Interviewer: The target is a class I tRNA ligase family protein from Campylobacterales.

Target sequence: LFAAPPAKELEWNDSALEGAHRFIKRLYDKANAITPTTSKPEFKGVSLNEVQKLARKKVYEALKKSHEIFNKAESAYAFNTLIASCMEALNALSAQSNEQILCEGYFVLLQILEPIIPHTAWELSERLFKRENFKPIAIDESALMEDFMTLGLTINGKRRAELKVNINASKEEIIVLAKKELEKYLEKASVKKEIYVPNKLVNFVVA

Starting minibinder: SRLERFLDSEEFIEMLRRLSEDDEAVVFRLLAIYVKPQDEKIFVDALRKAINEYEAMGNLSEEDRYAIELLRKLIEVVES

Modelled complex:
């Protein structure tokens, strides 16, 4: 018997059981879209669009979570959150079309899931990969990285601070964060206009 | 107002990108004068004074000339 906790020790509600069943069905369906391989699948590309970045990020977030859970002998409830992370990763993989990313991600998901659903994971890994190659993949830290930019923060043209934000942050998010960073300077001021120059600065016109 | 719409425009942002940091600071300081509607004449006068100060300088940089262009555009937007 694999090291999965007994079903009686899990607090499953009806929606959690239905979600797990739907996930396993999707896992089988997705296997039909993967070209079997005789070598360890790894993505080596240098340029990713946003959907591809999200897919690889979700996969490696799930892998990282599995290391935390299994290394610390976490409770059965931690397995539910791991399954949810794997569901999110499978959704993100399905939303993109690069076959190497799909193959890599699916390979990682089966390794995460093997202690939890060992018969399904064994069957699918045997179908798609050589079992001799079914060995742990290291966490690709680059997939977990976020692209950041640094913005100058000015008040009436005077530089007061800097703000480091995600390169995809909206103007609205940036303004909220900038006001928080400048809180002491803006506490007694009336902001008349907020000027955002993308990738460069935010200026507040104050009275 | 027309000024507020211009300040939100891509045109304004692109004009700002061509300025040096010192020129940006001049523009932002001048925008602080526009606090109330009755300040329009004071604002335009300050813009004209700033243009005159630039033009009285010798050896204007390319960025300084873009700053003059932006200051003139601000006057046009306010007065039109």
């Amino acid at each position: 018997l694999f090291a999965a906790p007994p079903a009686k020790e899990l607090e499953w509600n009806d929606s959690a059981l239905e979600g797990a069943h739907r996930f396993i069905k999707r896992l089988y369906d997705k296997a039909n879209a993967i070209t079997p391989t005789t070598s360890k699948p790894e993505f080596k590309g240098v340029s990713l669009n946003e959907v591809q970045k999200l897919a690889r990020k979700k996969v490696y977030e799930a892998l990282k979570k599995s290391h935390e859970i299994f290394n610390k002998a976490e409770s059965a409830y931690a397995f539910n959150t791991l399954i949810a992370s794997c569901m999110e990763a499978l959704n993100a993989l399905s939303a993109q079309s690069n076959e190497q990313i799909l193959c890599e991600g699916y390979f990682v998901l089966l390794q995460i899931l093997e202690p939890i659903i060992p018969h399904t994971a064994w069957e699918l890994s045997e179908r798609l990969f050589k079992r001799e190659n079914f060995k742990p993949i290291a966490i690709d830290e680059s997939a977990l990285m976020e692209d950041f930019m640094t913005l100058g923060l000015t008040i009436n043209g005077k530089r007061r601070a800097e703000l480091k934000v995600n390169i995809n942050a909206s103007k609205e998010e940036i303004i909220v964060l900038a006001k928080k960073e400048l809180e002491k300077y803006l506490e007694k001021a009336s902001v008349k206009k907020e000027i955002y120059v993308p990738n460069k600065l935010v200026n507040f016109v104050v009275a | 107002s027309r000024l507020e719409r211009f300040l939100d425009s891509e045109e304004f942002i692109e004009m700002l990108r061509r300025l040096s940091e010192d020129d940006e600071a001049v523009v932002f300081r001048l925008l602080a004068i526009y606090v109330k509607p009755q300040d329009e004449k004071i604002f335009v006068d300050a813009l004209r004074k700033a243009i005159n100060e630039y033009e009285a300088m010798g050896n204007l940089s390319e960025e300084d000339r873009y700053a003059i262009e932006l200051l003139r555009k601000l006057i046009e937007v306010v007065e039109s």

Designer: All structures and effects here are computed predictions about the binding interface, not measurements.

Interviewer: What does R17M+F28Y do to the binder?

Designer: Predicted affinity decreases sharply. In the starting design, Arg17 touches the target's Val197 and hydrogen-bonds to its Pro198 backbone, while Phe28 nestles among the target's Gly157, Ile195, Leu201 and Asn203. Methionine cannot make that side-chain bond, and tyrosine adds a hydroxyl to a largely nonpolar patch. Either could matter, but the variant has no reliable placement.

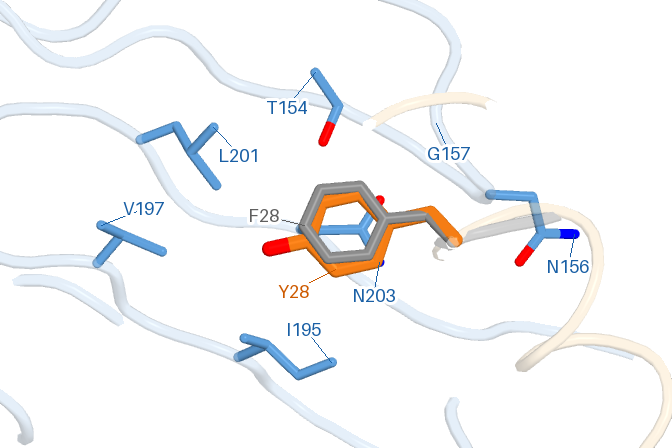
F28Y overlaid on the earlier pose near target Ile195, Leu201 and Asn203, with the old side chain gray, the new one orange and target residues blue. Dashes in these pictures mark polar contacts in a single prediction; a bond that most other predictions lack is treated as absent in the text.

Interviewer: And I13V+L19Y?

Designer: Again, a large decrease in predicted affinity. Valine shortens the binder's Ile13, which rests against target Val197, and tyrosine enlarges loop residue Leu19, which grazes target Lys200. The docking becomes uncertain, so I cannot separate their effects.

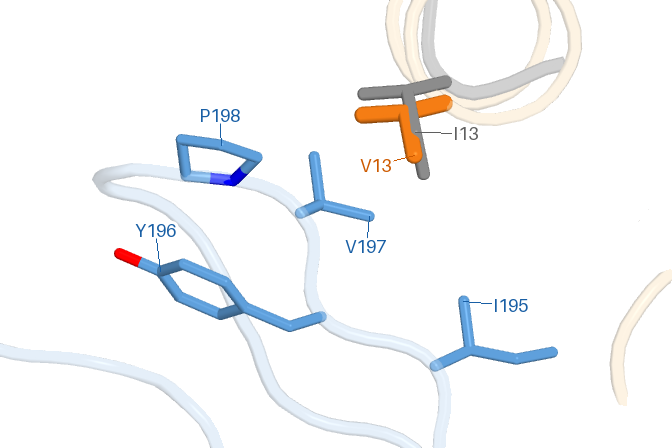
I13V overlaid on the earlier pose near target Val197 and Pro198.

Interviewer: How about L7M+R17L?

Designer: Predicted affinity decreases steeply. The binder's Leu7, in helix 1, only brushes target Lys193. Leucine at 17 gives up arginine's charge and hydrogen-bonding group, but without a dependable pose, neither substitution can be singled out.

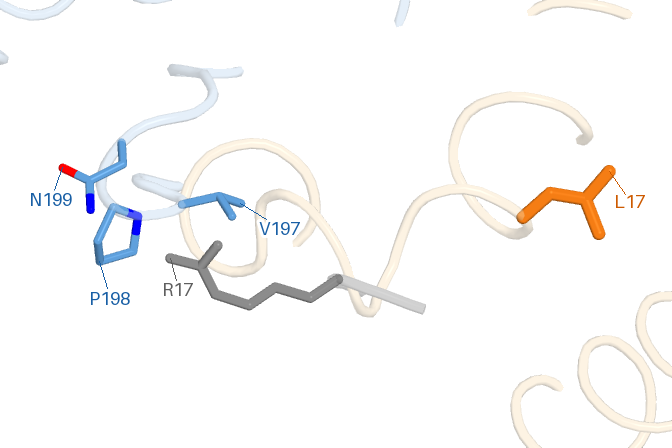
R17L overlaid on the earlier pose near target Val197, Pro198 and Asn199.

Interviewer: What happens with L7G+R29P?

Designer: It brings a large decrease in predicted affinity and no trustworthy pose. Leu7 and Arg29 only skim the target's Lys193 and Asn156, respectively. Both sit in helices, which glycine tends to loosen and proline to kink, so the binder's fold may suffer.

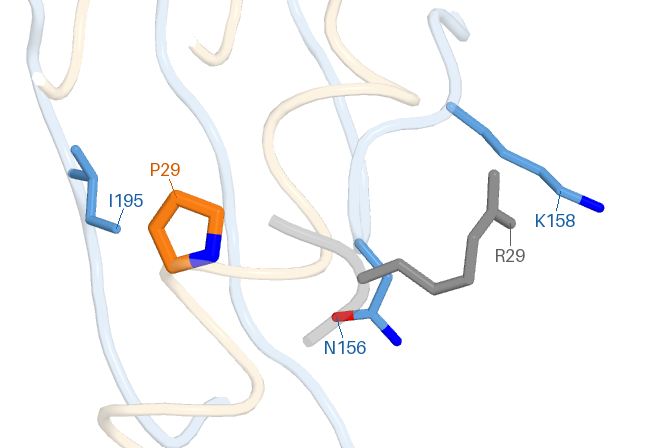
R29P overlaid on the earlier pose near target Asn156 and Lys158.

Interviewer: And E24Y+F28I, both in helix 3?

Designer: Predicted affinity decreases. Tyrosine cannot keep Glu24's salt bridge to target Lys200, and isoleucine lacks the broad ring Phe28 lays against the target's strands. The placement is doubtful, leaving the cause open.

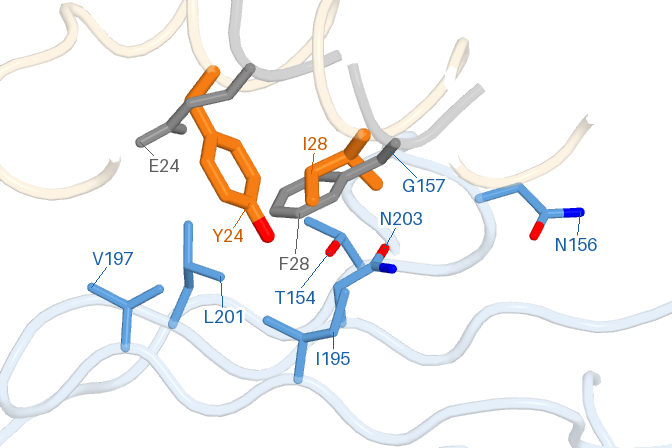
E24Y+F28I with target residues including Ile195, Leu201 and Asn203.

Interviewer: What about L16F+L19F?

Designer: That design's predicted affinity decreases greatly. The binder's Leu16, in helix 2, leans on target Val197, and Leu19 lies at the edge of target Lys200. The rings may be too bulky, though no convincing complex emerges to show it.

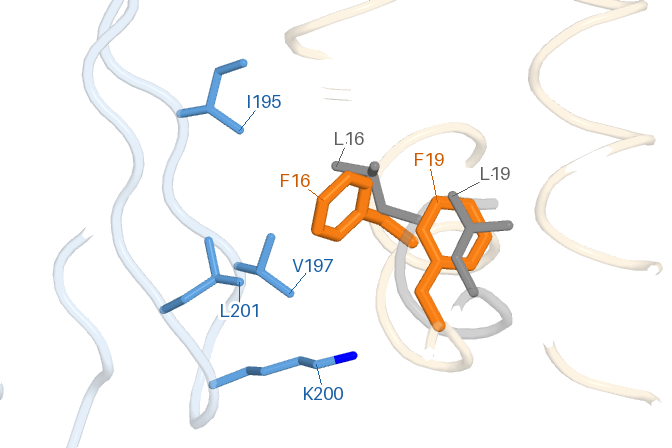
L16F+L19F near target Val197, Lys200 and Leu201.

Interviewer: How does A25G+Y66H fare?

Designer: Predicted affinity decreases sharply, and the docking is unresolved. The binder's Ala25 just reaches target Gly157, while Tyr66, in helix 5, has no lasting contact with the target. Less stable helices are possible, but the contacts do not explain it.

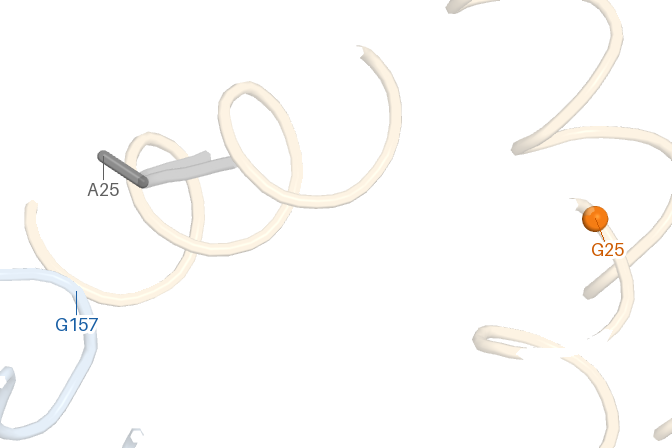
A25G overlaid on the earlier pose beside target Gly157.

Interviewer: And L7D+A32M?

Designer: The decrease in predicted affinity is large, with no credible pose. Aspartate puts a negative charge near target Lys193, which might seem welcome, but it suits helices less than leucine. Methionine may crowd the spot where the binder's Ala32 meets target Asn156.

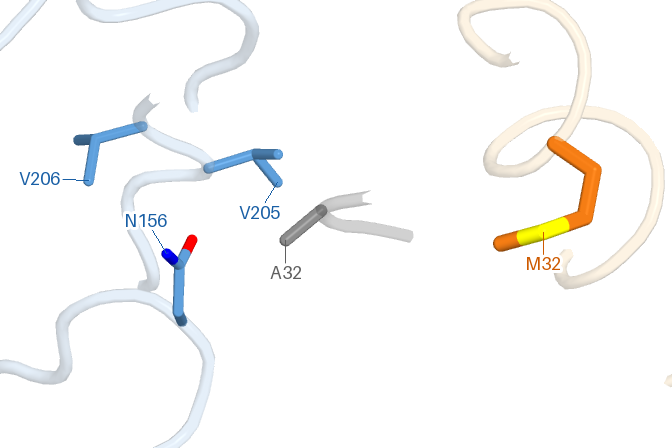
A32M overlaid on the earlier pose near target Asn156, Val205 and Val206.

Interviewer: What does E24L do?

Designer: Predicted affinity increases, making this the current lead. Leucine trades the salt bridge to target Lys200 for nonpolar contact with target Leu201, and the binder's Arg17 gains a backbone hydrogen bond to Lys200. Meanwhile Phe12 loosens from target Ile195, and Ile13 and Arg17 from target Val197. The binder seems to settle differently, with the gains outweighing the losses.

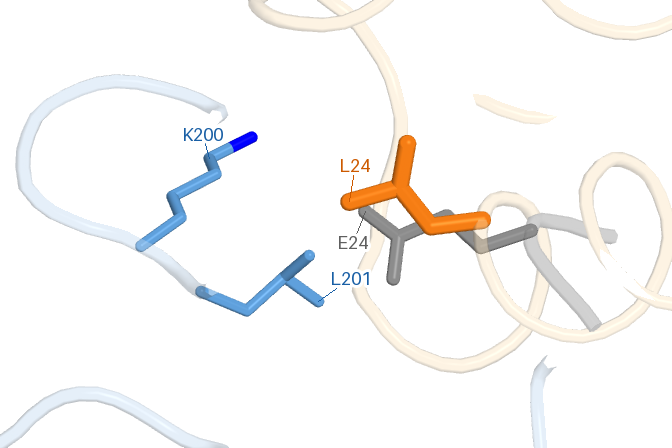
E24L beside target Lys200 and Leu201.

Interviewer: On that lead, what about F12L?

Designer: Predicted affinity decreases. The binder's Phe12 still brushes target Ile195, whereas the smaller leucine makes no persistent contact. The ring may supply reach or help support helix 2.

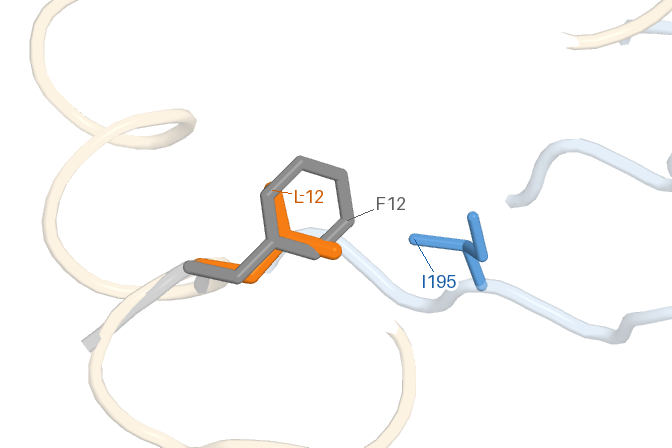
F12L near target Ile195.

Interviewer: And R17G+L19M?

Designer: Predicted affinity increases, and both substitutions join the current lead. Glycine gives up Arg17's contact with target Pro198, but positions 17 and 19 keep their backbone hydrogen bonds to target Lys200, and the binder's Phe12 returns to target Ile195. So arginine is dispensable in this setting, though neither substitution can take the credit alone.

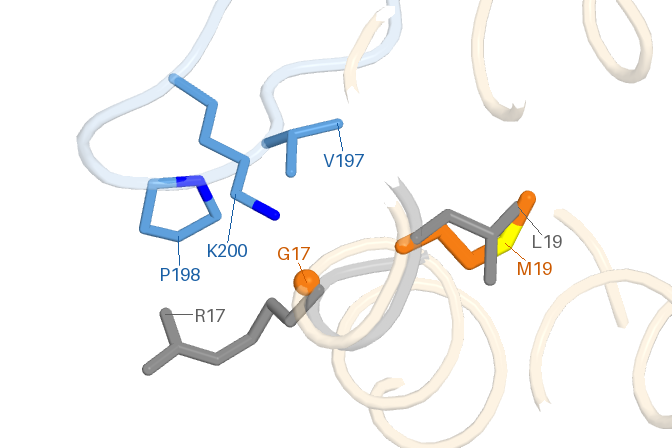
R17G+L19M near target Val197, Pro198 and Lys200.

Interviewer: What follows from G17W+A32H?

Designer: A steep decrease in predicted affinity. Both put rings in place of tiny residues, one where the binder's backbone bonds to target Lys200, the other against target Asn156. Crowding is plausible, but the pose is too uncertain to locate it.

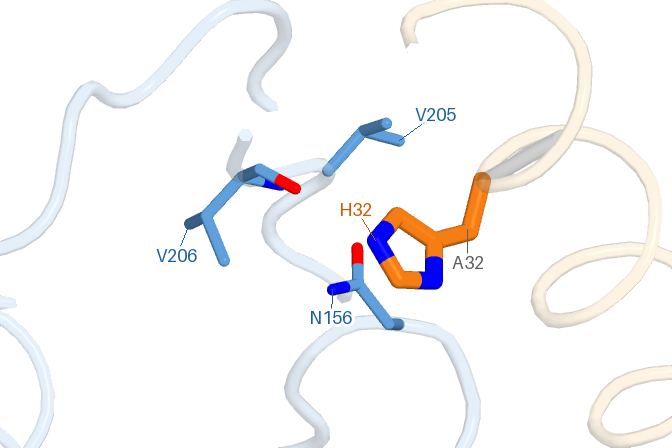
A32H near target Asn156, Val205 and Val206.

Interviewer: How about L31F?

Designer: Predicted affinity decreases. The binder's Leu31 only grazes target Ile195 and Val205, and phenylalanine presses against both. Yet the binder's Phe28 loses its contact with target Gly157, suggesting that the added bulk shifts helix 3.

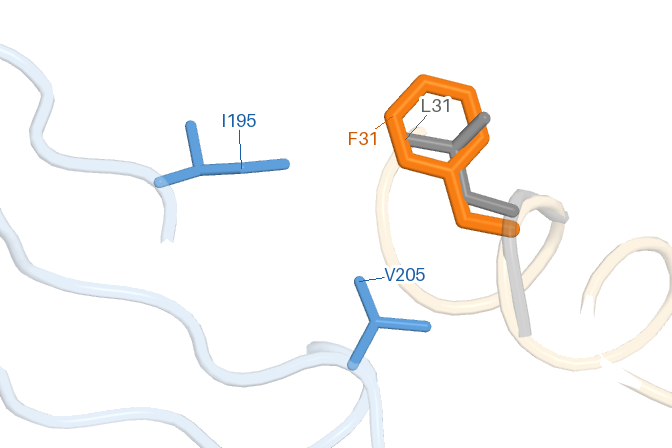
L31F near target Ile195 and Val205.

Interviewer: And R5E+P37I?

Designer: Predicted affinity increases, so this becomes the current lead. Neither position holds a contact with the target, before or after. Along helix 3, however, Ala25 now sits against target Gly157, Leu31 against Val205 and Lys36 against Ala207, while Phe12 in helix 2 slips from target Ile195. Replacing proline may regularize helix 3, but the charge reversal in helix 1 could also contribute.

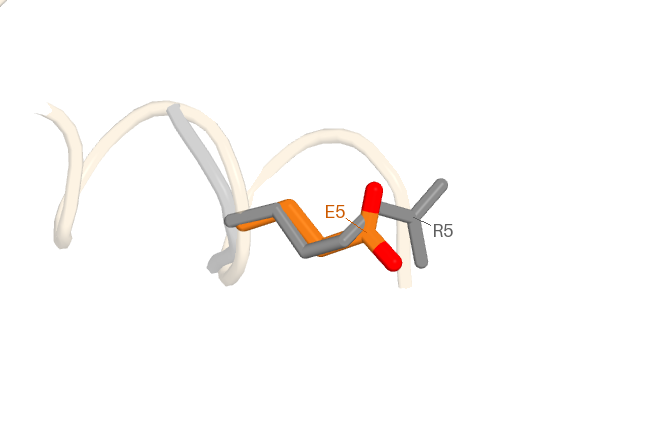
R5E, with no target residue close enough to be drawn.

Interviewer: What does A32F do?

Designer: Predicted affinity decreases. The ring keeps alanine's contact with target Asn156 and adds Val206, but the binder's Leu31 and Lys36 lose target Val205 and Ala207. It probably props helix 3 away, consistent with the pairs containing methionine or histidine here.

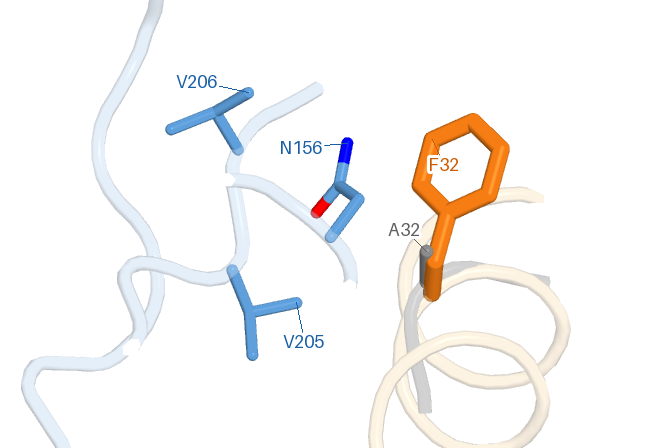
A32F near target Asn156, Val205 and Val206.

Interviewer: And L7W+F28L?

Designer: There is a decrease in predicted affinity. Tryptophan lies against target Lys193, as Leu7 does in the current lead. Leucine at 28 keeps target Leu201 and Asn203 but loses Gly157 and Ile195, and the binder's Ala25, Leu31 and Lys36 lose their contacts too. That points toward the missing phenylalanine ring, although tryptophan may share responsibility.

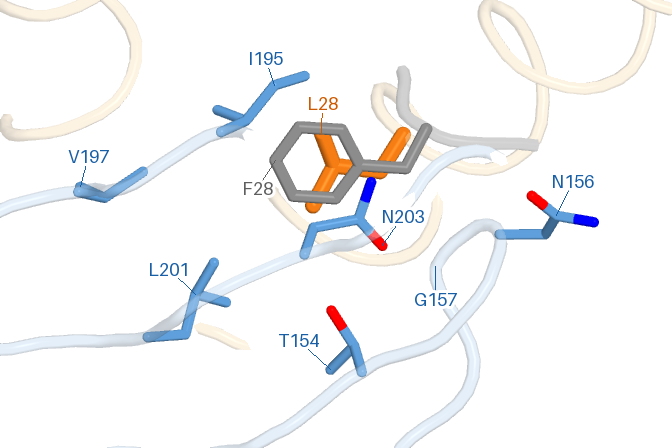
F28L among target Gly157, Ile195, Leu201 and Asn203.

Interviewer: Which design comes out best overall?

Designer: The one carrying R5E+R17G+L19M+E24L+P37I. Its predicted affinity increases greatly over the start, and its interface is modelled with confidence.

Final sequence: SRLEEFLDSEEFIEMLGRMSEDDLAVVFRLLAIYVKIQDEKIFVDALRKAINEYEAMGNLSEEDRYAIELLRKLIEVVES

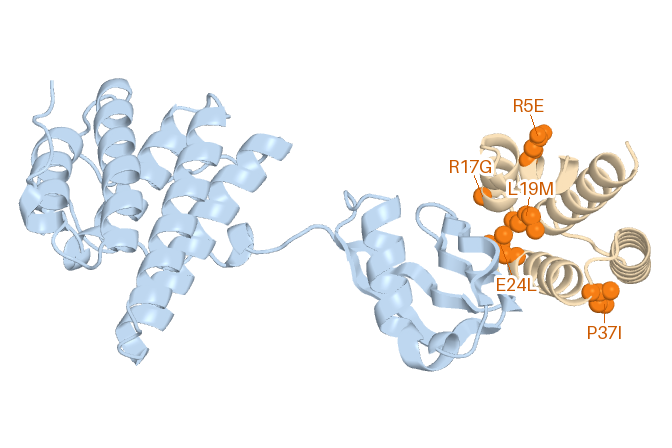
The whole final complex, with the target pale blue, the binder pale orange and side chains that differ from the start as orange spheres.

Interviewer: So what does this target want from a binder?

Designer: The predictions favor a helix lying closely along its strands, with hydrophobic side chains of the right size. The binder's Phe28 spans target Gly157, Ile195, Leu201 and Asn203. Around it, Leu24 meets target Leu201, Leu31 and Val35 meet Val205, and Lys36 reaches Ala207. Small alanines at 25 and 32 fit against the target's Gly157 and Asn156. From helix 2, Ile13 and Leu16 cover target Pro198 and Val197.

Polar contacts complete the modelled interface. The binder's Asp8 and Glu21 form salt bridges with target Lys193 and Arg159, and the backbone at Gly17 and Met19 hydrogen-bonds to target Lys200.

The predictions argue against enlarging binder positions 31 or 32, shrinking Phe12 and, on evidence from paired substitutions only, replacing Phe28 or putting proline in helix 3. They give no reward for an extra contact that unseats the rest of that helix.